# Nanobody design against a bacterial HMA domain-containing protein

Target, a bacterial HMA domain-containing protein: METHYKVSGMKCGGCVAKATEALSKLPGFVEARFDLAAKSALVKGSVGPQAVIRALRGAGYPAEWDGD

Starting nanobody, numbered sequentially along the chain: QVQLQESGGGLVQAGGSLRLSCAASGRTFSINMTGWYRQAPGKEREFVATILDEGPTYYADSVKGRFTISRDNAKNTVYLQMNSLKPEDTAVYYCAADRFYTVTPDGRSLGFAYWGQGTQVTVSS

Predicted structure:
């Protein structure tokens, strides 16, 4: 399962590592791909969009599900 | 376009050291993630190390404490310092790069857009 998000506030690999650590605490998380120029993230795994948004927000990165 | 050129491979005795280089050319400002992979004859390609631009490094368990990945931004070059080499390290080593950050909890990634041609490392007993 893959879900897409708009994510702001991420500027470098350090931000990616912090975001990924927060996501890794979610049961079913597999992998994340970040495109910082596009302010987007793709999350792979059996994780719900609201849990992903909460984890990213908790790490300091406002996020919204890009399902539209 | 990005082109990657590996160098520094060769034949070395067990316990020895080598430093591999991965020189990038072309649109190198778009590279955010670089990794090293290796493939021994008859085996699948395996993860060795990755480095995120302005971020952390990750290593396979089999090389932790012996290998170090580093980056020289002025030269657009990523290095793999390999110490305490063992015969089981014998493989073709590939450099890979991408403009995306693709990470797992242990730093492994399989989805790189650019790959070098490989450099042979042979460790004799």
């Amino acid at each position: 399962m893959e879900t897409h998000y708009k994510v702001s506030g991420m500027k470098c690999g350090g931000c990616v590592a912090k975001a990924t650590e927060a996501l890794s605490k979610l049961p079913g998380f597999v992998e994340a791909r970040f495109d910082l120029a596009a302010k987007s993230a793709l999350v792979k795994g059996s994780v719900g969009p609201q849990a992903v948004i909460r984890a990213l927000r908790g790490a300091g990165y406002p996020a919204e599900w890009d399902g539209d | 376009q990005v082109q990657l050129q590996e160098s520094g491979g060769g034949l070395v005795q067990a316990g020895g050291s080598l430093r591999l280089s991965c020189a990038a050319s072309g649109r190198t400002f778009s590279i955010n993630m670089t990794g090293w992979y290796r493939q021994a004859p008859g085996k699948e390609r395996e993860f060795v190390a990755t480095i995120l631009d302005e971020g952390p490094t990750y290593y396979a368990d089999s090389v932790k404490g012996r290998f170090t990945i580093s980056r020289d931004n002025a030269k657009n070059t990523v290095y793999l310092q390999m110490n305490s080499l063992k015969p089981e390290d014998t493989a073709v080593y590939y450099c890979a790069a991408d403009r995306f950050y693709t990470v797992t909890p242990d730093g492994r990634s399989l989805g790189f857009a650019y790959w070098g041609q490989g450099t042979q490392v042979t460790v004799s007993s």

All structures and binding outcomes described here are computed predictions, not measurements.

## The CDR3 strand and its neighbors

The first variant carries T102I, at a CDR3 threonine that rests against target E31 and R33. The change is predicted to be helpful, and the variant becomes the current lead. Isoleucine keeps both partners, while binder Y101 gains packing against target F34, and binder V103 against target A32 and F34. The larger nonpolar side chain may suit the carbon stems of its charged partners and help seat the strand.

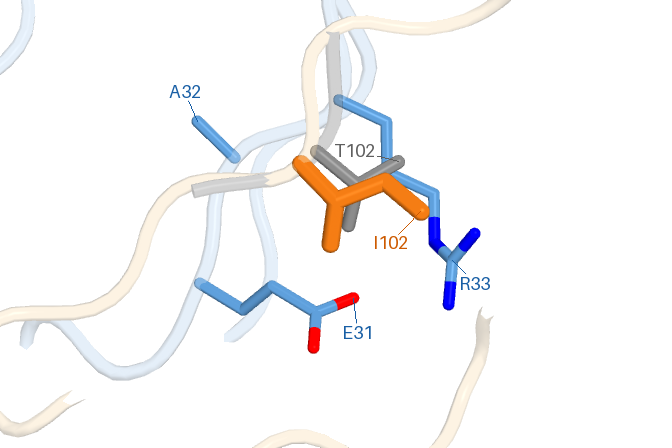
T102I beside target E31, A32 and R33, with the old side chain gray, the new one orange and the target residues blue. The close-ups each come from a single predicted structure, whose polar contacts are dashed; only those that persist from model to model count as bonds in the text.

In D53E/V103Q/S109G/G111L, the outgoing D53 hydrogen-bonds to the target G13 backbone, S109 bonds to target E31, and G111 grazes target R33. V103 lies against target T20, A32 and F34, pairing backbones with A32. Predicted binding is far weaker, and no reliable pose emerges. Polar glutamine in the valine's packing site is one plausible cause among several.

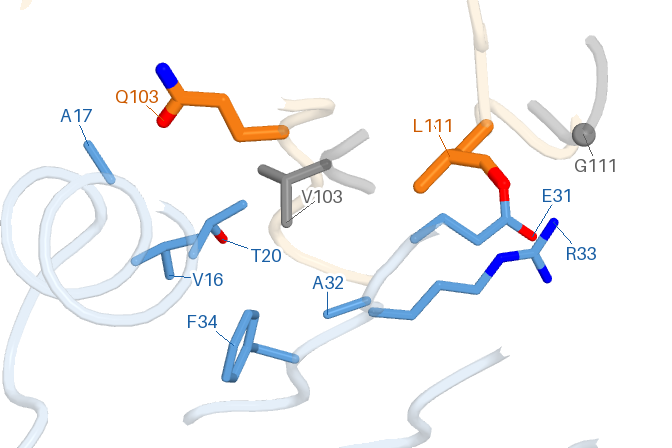
V103Q and G111L with target V16, T20, E31, A32, R33 and F34.

L52F/R99Y/Y101R/S109A alters L52, which meets target G13 and V16, and Y101, which covers those residues plus target F34 and L36. It also replaces R99, salt-bridged to target D35, and S109, bonded to target E31. The calculation strongly disfavors this variant and cannot place it with confidence. A likely difficulty is the charge that arginine brings to a largely nonpolar patch.

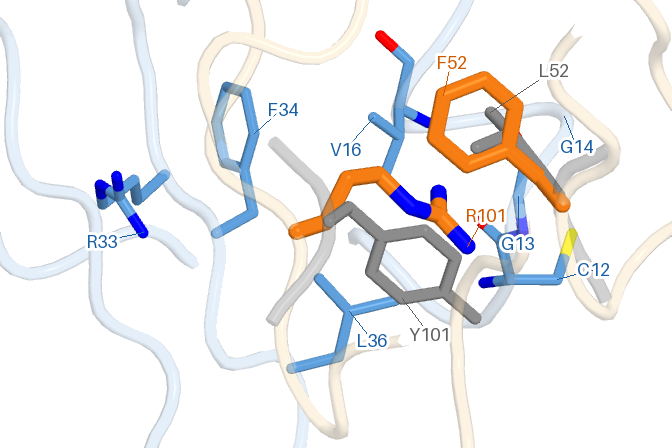
Y101R and L52F laid onto the earlier design's pose, near target G13, V16, F34 and L36.

## The CDR2 turn and the surroundings of target E31

E54D shortens a CDR2 residue that has no steady target contact in the current lead. Predicted binding is weaker. The aspartate sits against target G13 and hydrogen-bonds to the G13 and G14 backbone, and binder D98 gains a salt bridge to target R33. However, L52 leaves target V16, P56 leaves target A17, and D53 loses its bond to target G13. The new bonds seem to come at the expense of the surrounding loop's fit.

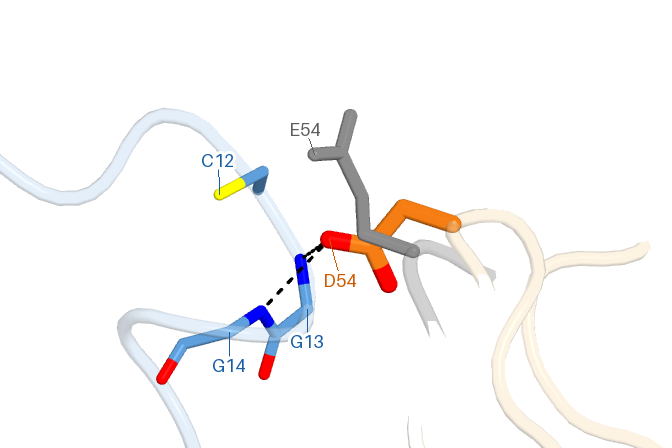
E54D next to target C12, G13 and G14.

S109A removes the hydroxyl that bonds to target E31. The change is predicted to be harmless but brings no gain, so the current lead stays. Alanine makes no lasting contact, which suggests that the serine's bond is worth little, as is common where water can replace a partner.

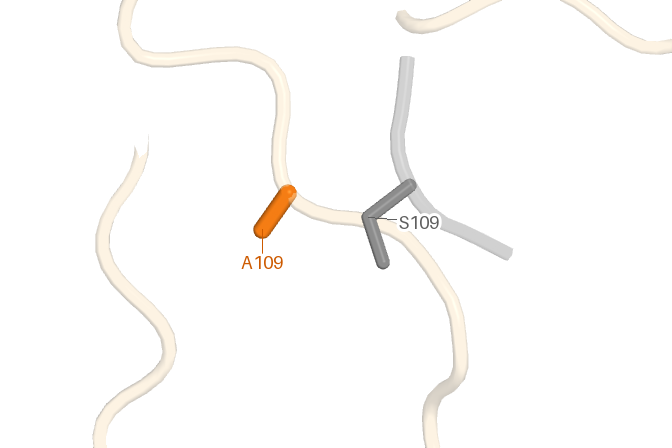
S109A, with the old binder laid onto the new pose and no target residue close enough to draw.

E54D/P56I/G111N changes the unengaged E54, the proline lying over target G13, G14 and A17, and the glycine that brushes target R33. The combination is disfavored by the calculation. D54 again bonds to the target backbone, I56 packs only against target G13, and N111 bonds to target E31 and R33. Binder L52 and D53 lose the same contacts as with E54D alone, and Y101 loses its packing on target F34. E54D may be enough to explain the decline.

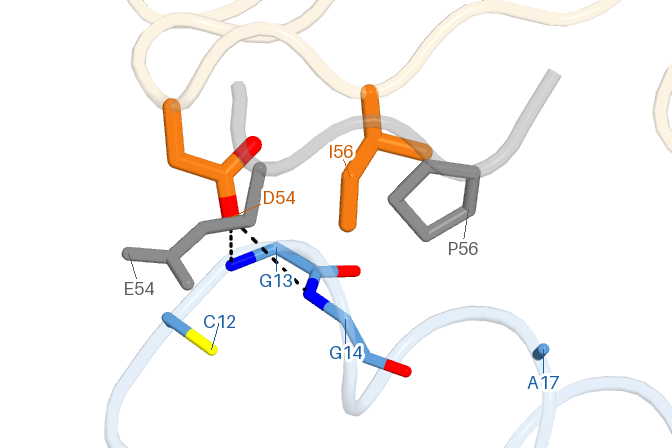
P56I and E54D beside target C12, G13, G14 and A17.

Next comes T104G/S109A/L110T. T104 rests on target E31 and S109 bonds to it, while L110 has no steady partner. Predicted binding is stronger, and all three changes are carried forward. G104 skims target T20, S24 and F29 through E31, A109 and T110 only graze target E31, and V103 loses its packing on target A32 and F34. These contacts do not explain the gain, though glycine may let the loop turn with less strain.

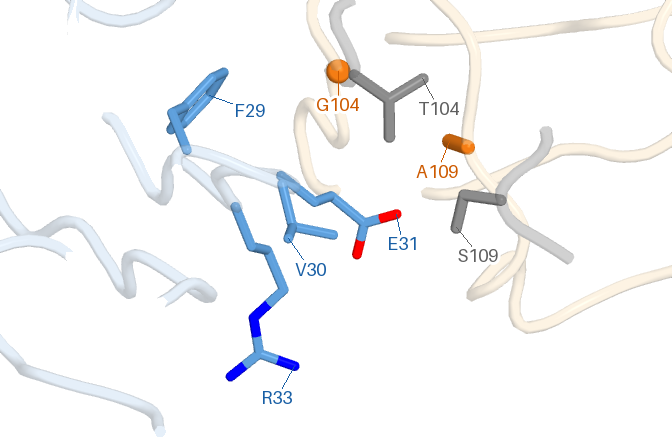
T104G and S109A near target F29, V30, E31 and R33.

## CDR3 along the target's helix and strand

V103L/G111N replaces a valine that touches target T20 and pairs backbones with target A32, along with a glycine that now has no steady contact. The calculation favors the pair, which joins the current lead. Leucine preserves the valine's contacts and N111 hydrogen-bonds to target E31, although I102 no longer packs there. The gain could come from the new bond, from a better fit beside the target helix, or from both.

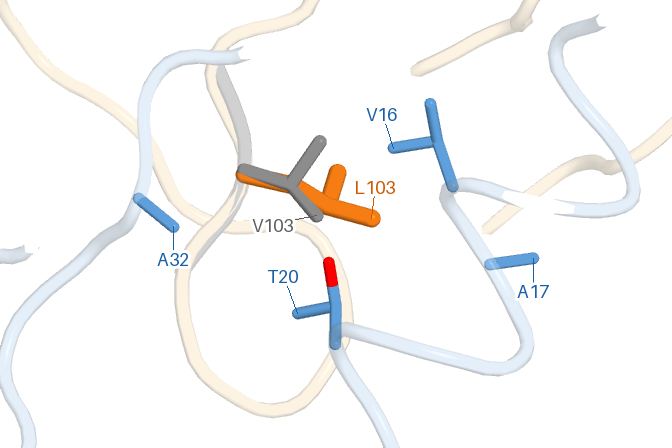
V103L among target V16, A17, T20 and A32.

Y58F/Y101M/G104M changes Y58, in light contact with target A17, and G104, which skims the surface around target V30. It also replaces Y101, which lies on target G13, V16 and L36 and pairs backbones with target F34. The set is predicted to be very harmful, with no dependable pose. Methionine lacks the tyrosine's flat ring and hydroxyl, and at position 104 it may crowd the turn.

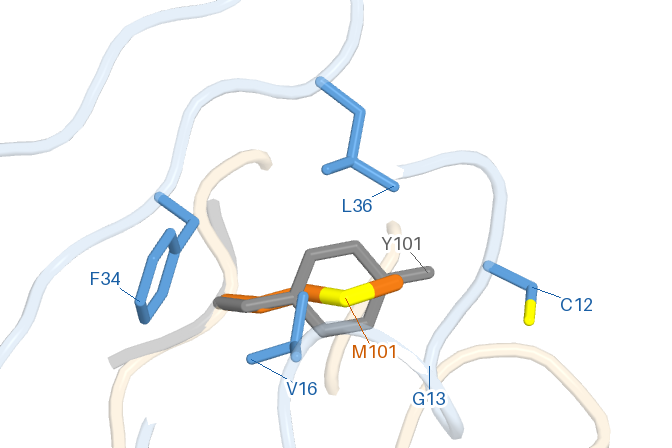
Y101M with target C12, G13, V16, F34 and L36.

F100A/L103S/A109S/N111D acts on F100, which spans target R33 and D35, and L103, which meets target T20 and A32. A109 grazes target E31, and N111 bonds to it. Predicted binding is much weaker, and the complex is too uncertain to read. The smaller residues at 100 and 103 probably give up packing, while D111 could repel target E31.

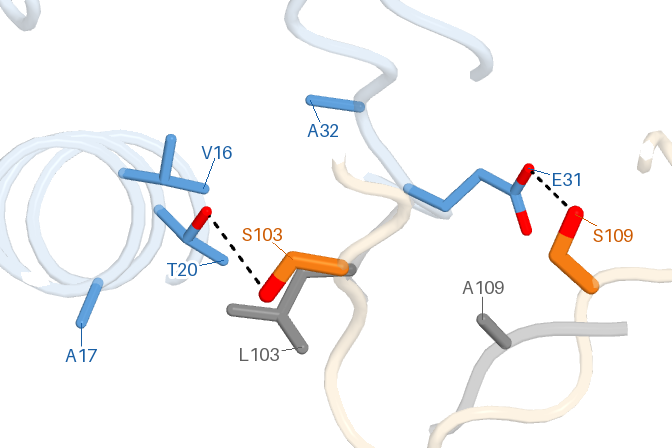
L103S and A109S with target V16, A17, T20, E31 and A32.

In P56G/F100L/A109L, the proline being replaced sits on target G13 and A17, the phenylalanine on target R33 and D35, and the alanine just reaches target E31. This variant is heavily disfavored by the calculation and yields no trustworthy pose. Glycine may loosen a CDR2 turn that proline holds in shape, but either leucine could also contribute.

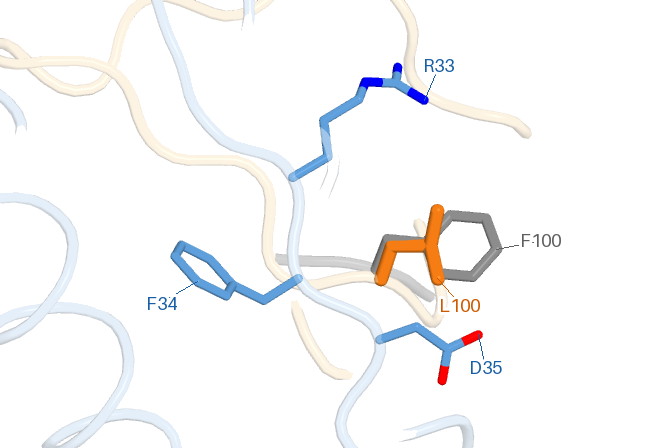
F100L beside target R33, F34 and D35.

I102T/L103V/G104T restores starting residues where the current lead has I102 on target R33, L103 on target T20 and G104 in glancing contact. The reversal is predicted to be harmful. T102 packs against target E31 instead of R33, V103 keeps the leucine's contacts and adds target V16, and T104 touches only lightly. P56 also gains target G14. The result fits the earlier benefit of isoleucine at 102, without separating the three positions.

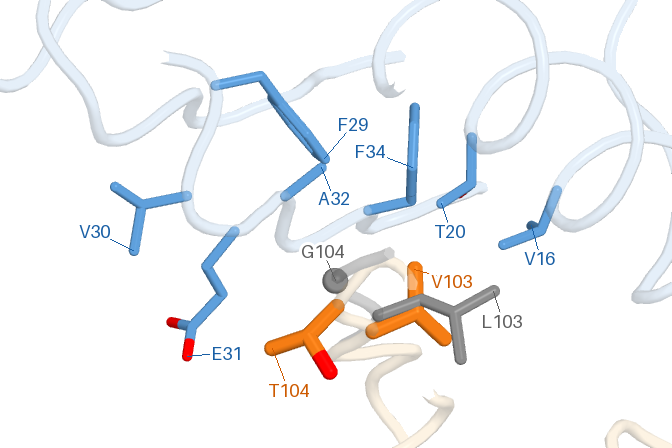
L103V and G104T near target V16, T20, V30, E31 and A32.

## Around target G13 and R33

E54D is now tested on the updated lead, where E54 still has no steady partner. Once more, predicted binding is weaker. D54 bonds to the backbone of target G13 and G14, and L103 reaches target V16. Meanwhile L52 loses target V16, and both D53 and P56 lose contacts with target G13. The similar trade in two backgrounds suggests that the shorter side chain pulls CDR2 out of its preferred position.

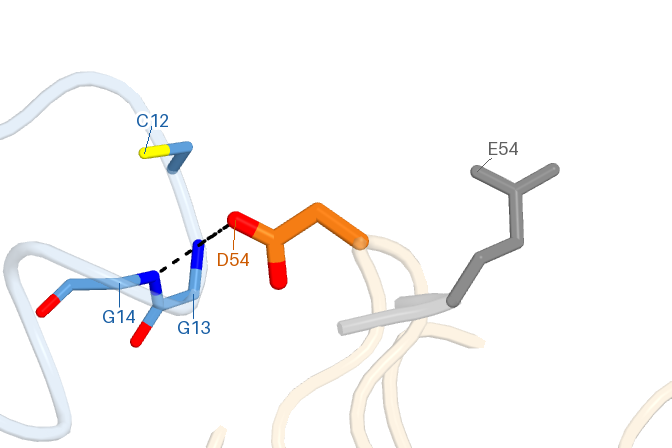
E54D alongside target C12, G13 and G14.

P56I/I102S/A109G/N111S replaces the proline on target G13 and A17, the isoleucine on target R33, and the residues that graze and bond to target E31. The calculation disfavors it. I56 and S102 make only faint contact, and G109 and S111 hold none steadily. L52 also slips off target V16. New packing by E54, L103 and T110, on target C12, V16 and E31 respectively, apparently fails to compensate.

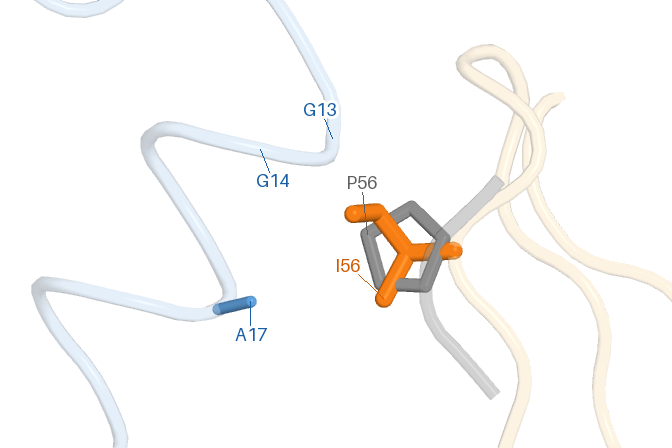
P56I near target G13, G14 and A17.

P56A/F100E/G104I/P105L changes that same proline, the phenylalanine over target R33 and D35, the lightly touching G104, and P105, which rests on target F29. These changes are predicted to be very harmful, and the binder has no reliable placement. Glutamate may be repelled by target D35, and replacing a glycine and two prolines could reshape both loops.

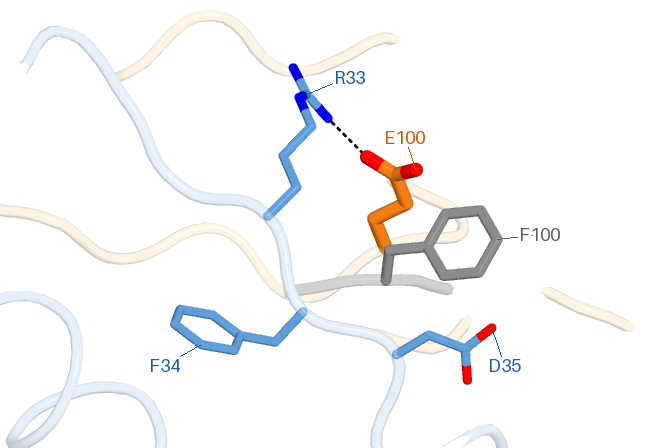
F100E beside target R33, F34 and D35.

In F29S/F100N/D106R/T110W, binder F29 of CDR1 and D106 have no steady target contact, F100 covers target R33 and D35, and T110 brushes target E31. Predicted binding is stronger, making this the current lead. N100 packs against target R33, F34 and D35, W110 makes a backbone hydrogen bond with target E31, and S29 and R106 remain unengaged.

CDR2 adjusts too. D53 now bonds to target G13 through its own backbone, E54 pairs backbones with target G13 and G14, and P56 leaves target G13. Asparagine may suit its charged neighbors, but no single change can be credited.

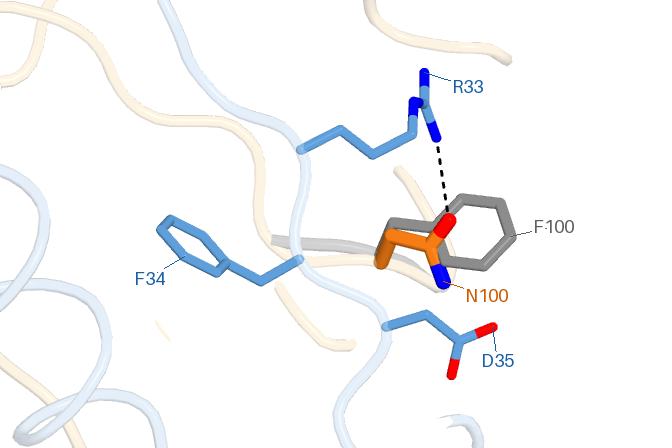
F100N beside target R33, F34 and D35.

P56Y/N100W puts aromatic rings in place of the proline on target A17 and the asparagine on target R33, F34 and D35. The calculation strongly disfavors the pair. W100 keeps those partners and adds target L42, Y56 lies on target G14, and R99 forms a salt bridge with target D35. However, the backbone bonds from D53 and E54 to the target glycines disappear. Losing that close CDR2 fit probably outweighs the added contacts.

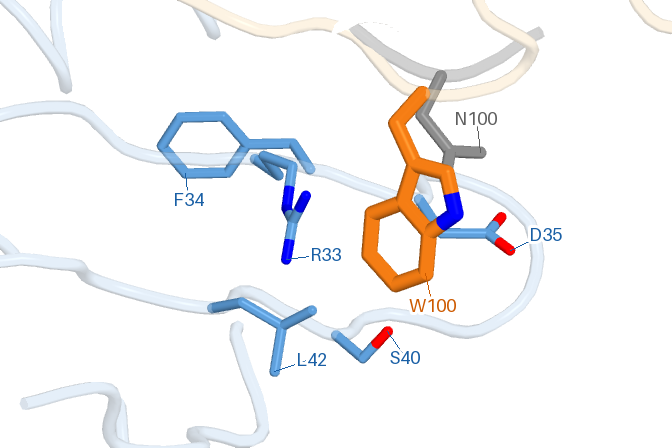
N100W with target R33, F34, D35, S40 and L42.

L52I/D98I/N100P/A109V alters the leucine on target G13 and V16, the aspartate salt-bridged to target R33, the asparagine along target R33 to D35, and the alanine grazing target E31. Predicted binding is far weaker, leaving no pose to interpret. Isoleucine cannot keep the salt bridge, and proline may distort the backbone next to binder Y101.

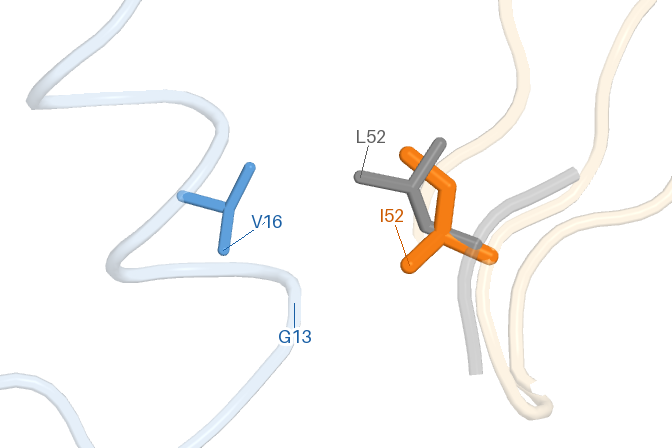
L52I laid onto the earlier design's pose, beside target G13 and V16.

D98T/Y101H replaces that same aspartate and the tyrosine that covers target G13, V16 and L36 while bonding to the backbones of target G13 and F34. The pair is predicted to be very harmful, and its pose is uncertain. Threonine has no charge to offer target R33, and the smaller, more polar histidine probably fills the tyrosine's site poorly.

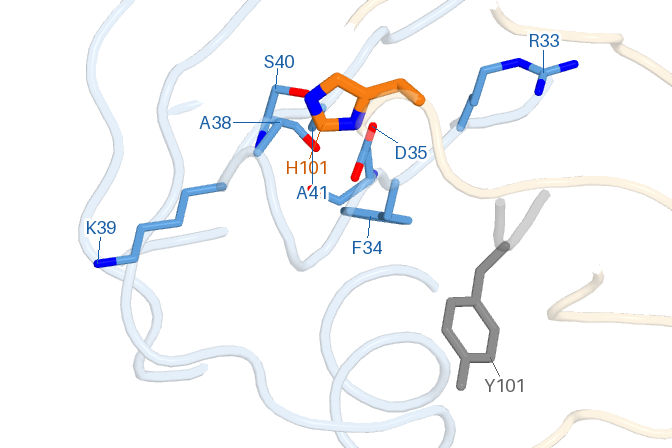
Y101H laid onto the earlier design's pose, with target R33, F34, D35 and A38 through A41.

## The interface as a whole

The best design is the lead established by F29S/F100N/D106R/T110W. Relative to the start it carries F29S/F100N/T102I/V103L/T104G/D106R/S109A/L110W/G111N. Its predicted binding is far stronger, and its interface is modelled with confidence.

Final nanobody: QVQLQESGGGLVQAGGSLRLSCAASGRTSSINMTGWYRQAPGKEREFVATILDEGPTYYADSVKGRFTISRDNAKNTVYLQMNSLKPEDTAVYYCAADRNYILGPRGRAWNFAYWGQGTQVTVSS

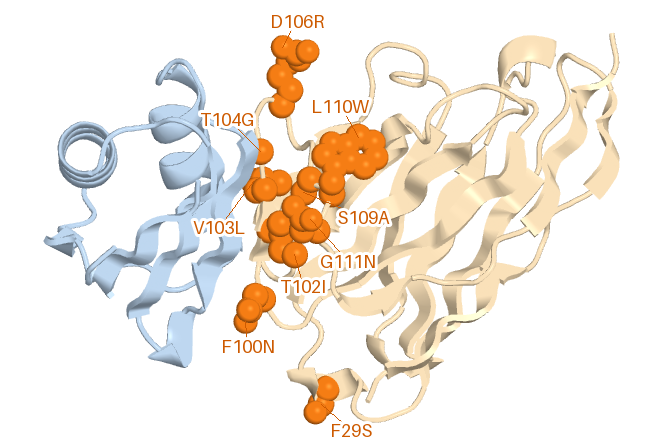
The whole final complex, with the target pale blue, the binder pale orange and side chains that differ from the start as orange spheres.

The predictions favor a CDR3 that runs along the target strand, with binder Y101 and L103 pairing backbones with target F34 and A32. They support isoleucine at 102 against target R33, the only gain isolated by a single change. Combined variants point to tyrosine at 101 over target G13, V16 and L36, an aliphatic residue at 103 against target V16 and T20, and glycine at 104 followed by proline on target S24 and F29. Every variant replacing Y101 or making 103 polar is strongly disfavored, though each carries other changes.

Along the charged row of target E31, R33 and D35, the calculation favors a design with mostly polar partners: D98 for the salt bridge, N100 for packing and N111 for hydrogen bonds. Phenylalanine is also accommodated at 100, W110 contributes a backbone bond, and position 109 needs no hydroxyl.

At target G13 and G14, where the lack of side chains allows a close approach, the predictions favor the original CDR2. L52 and P56 pack on the target helix while D53 and E54 bond through their backbones. The results argue against E54D and, less directly, against replacing P56 or putting bulk at 104. Extra contacts are not predicted to pay when they unseat this loop.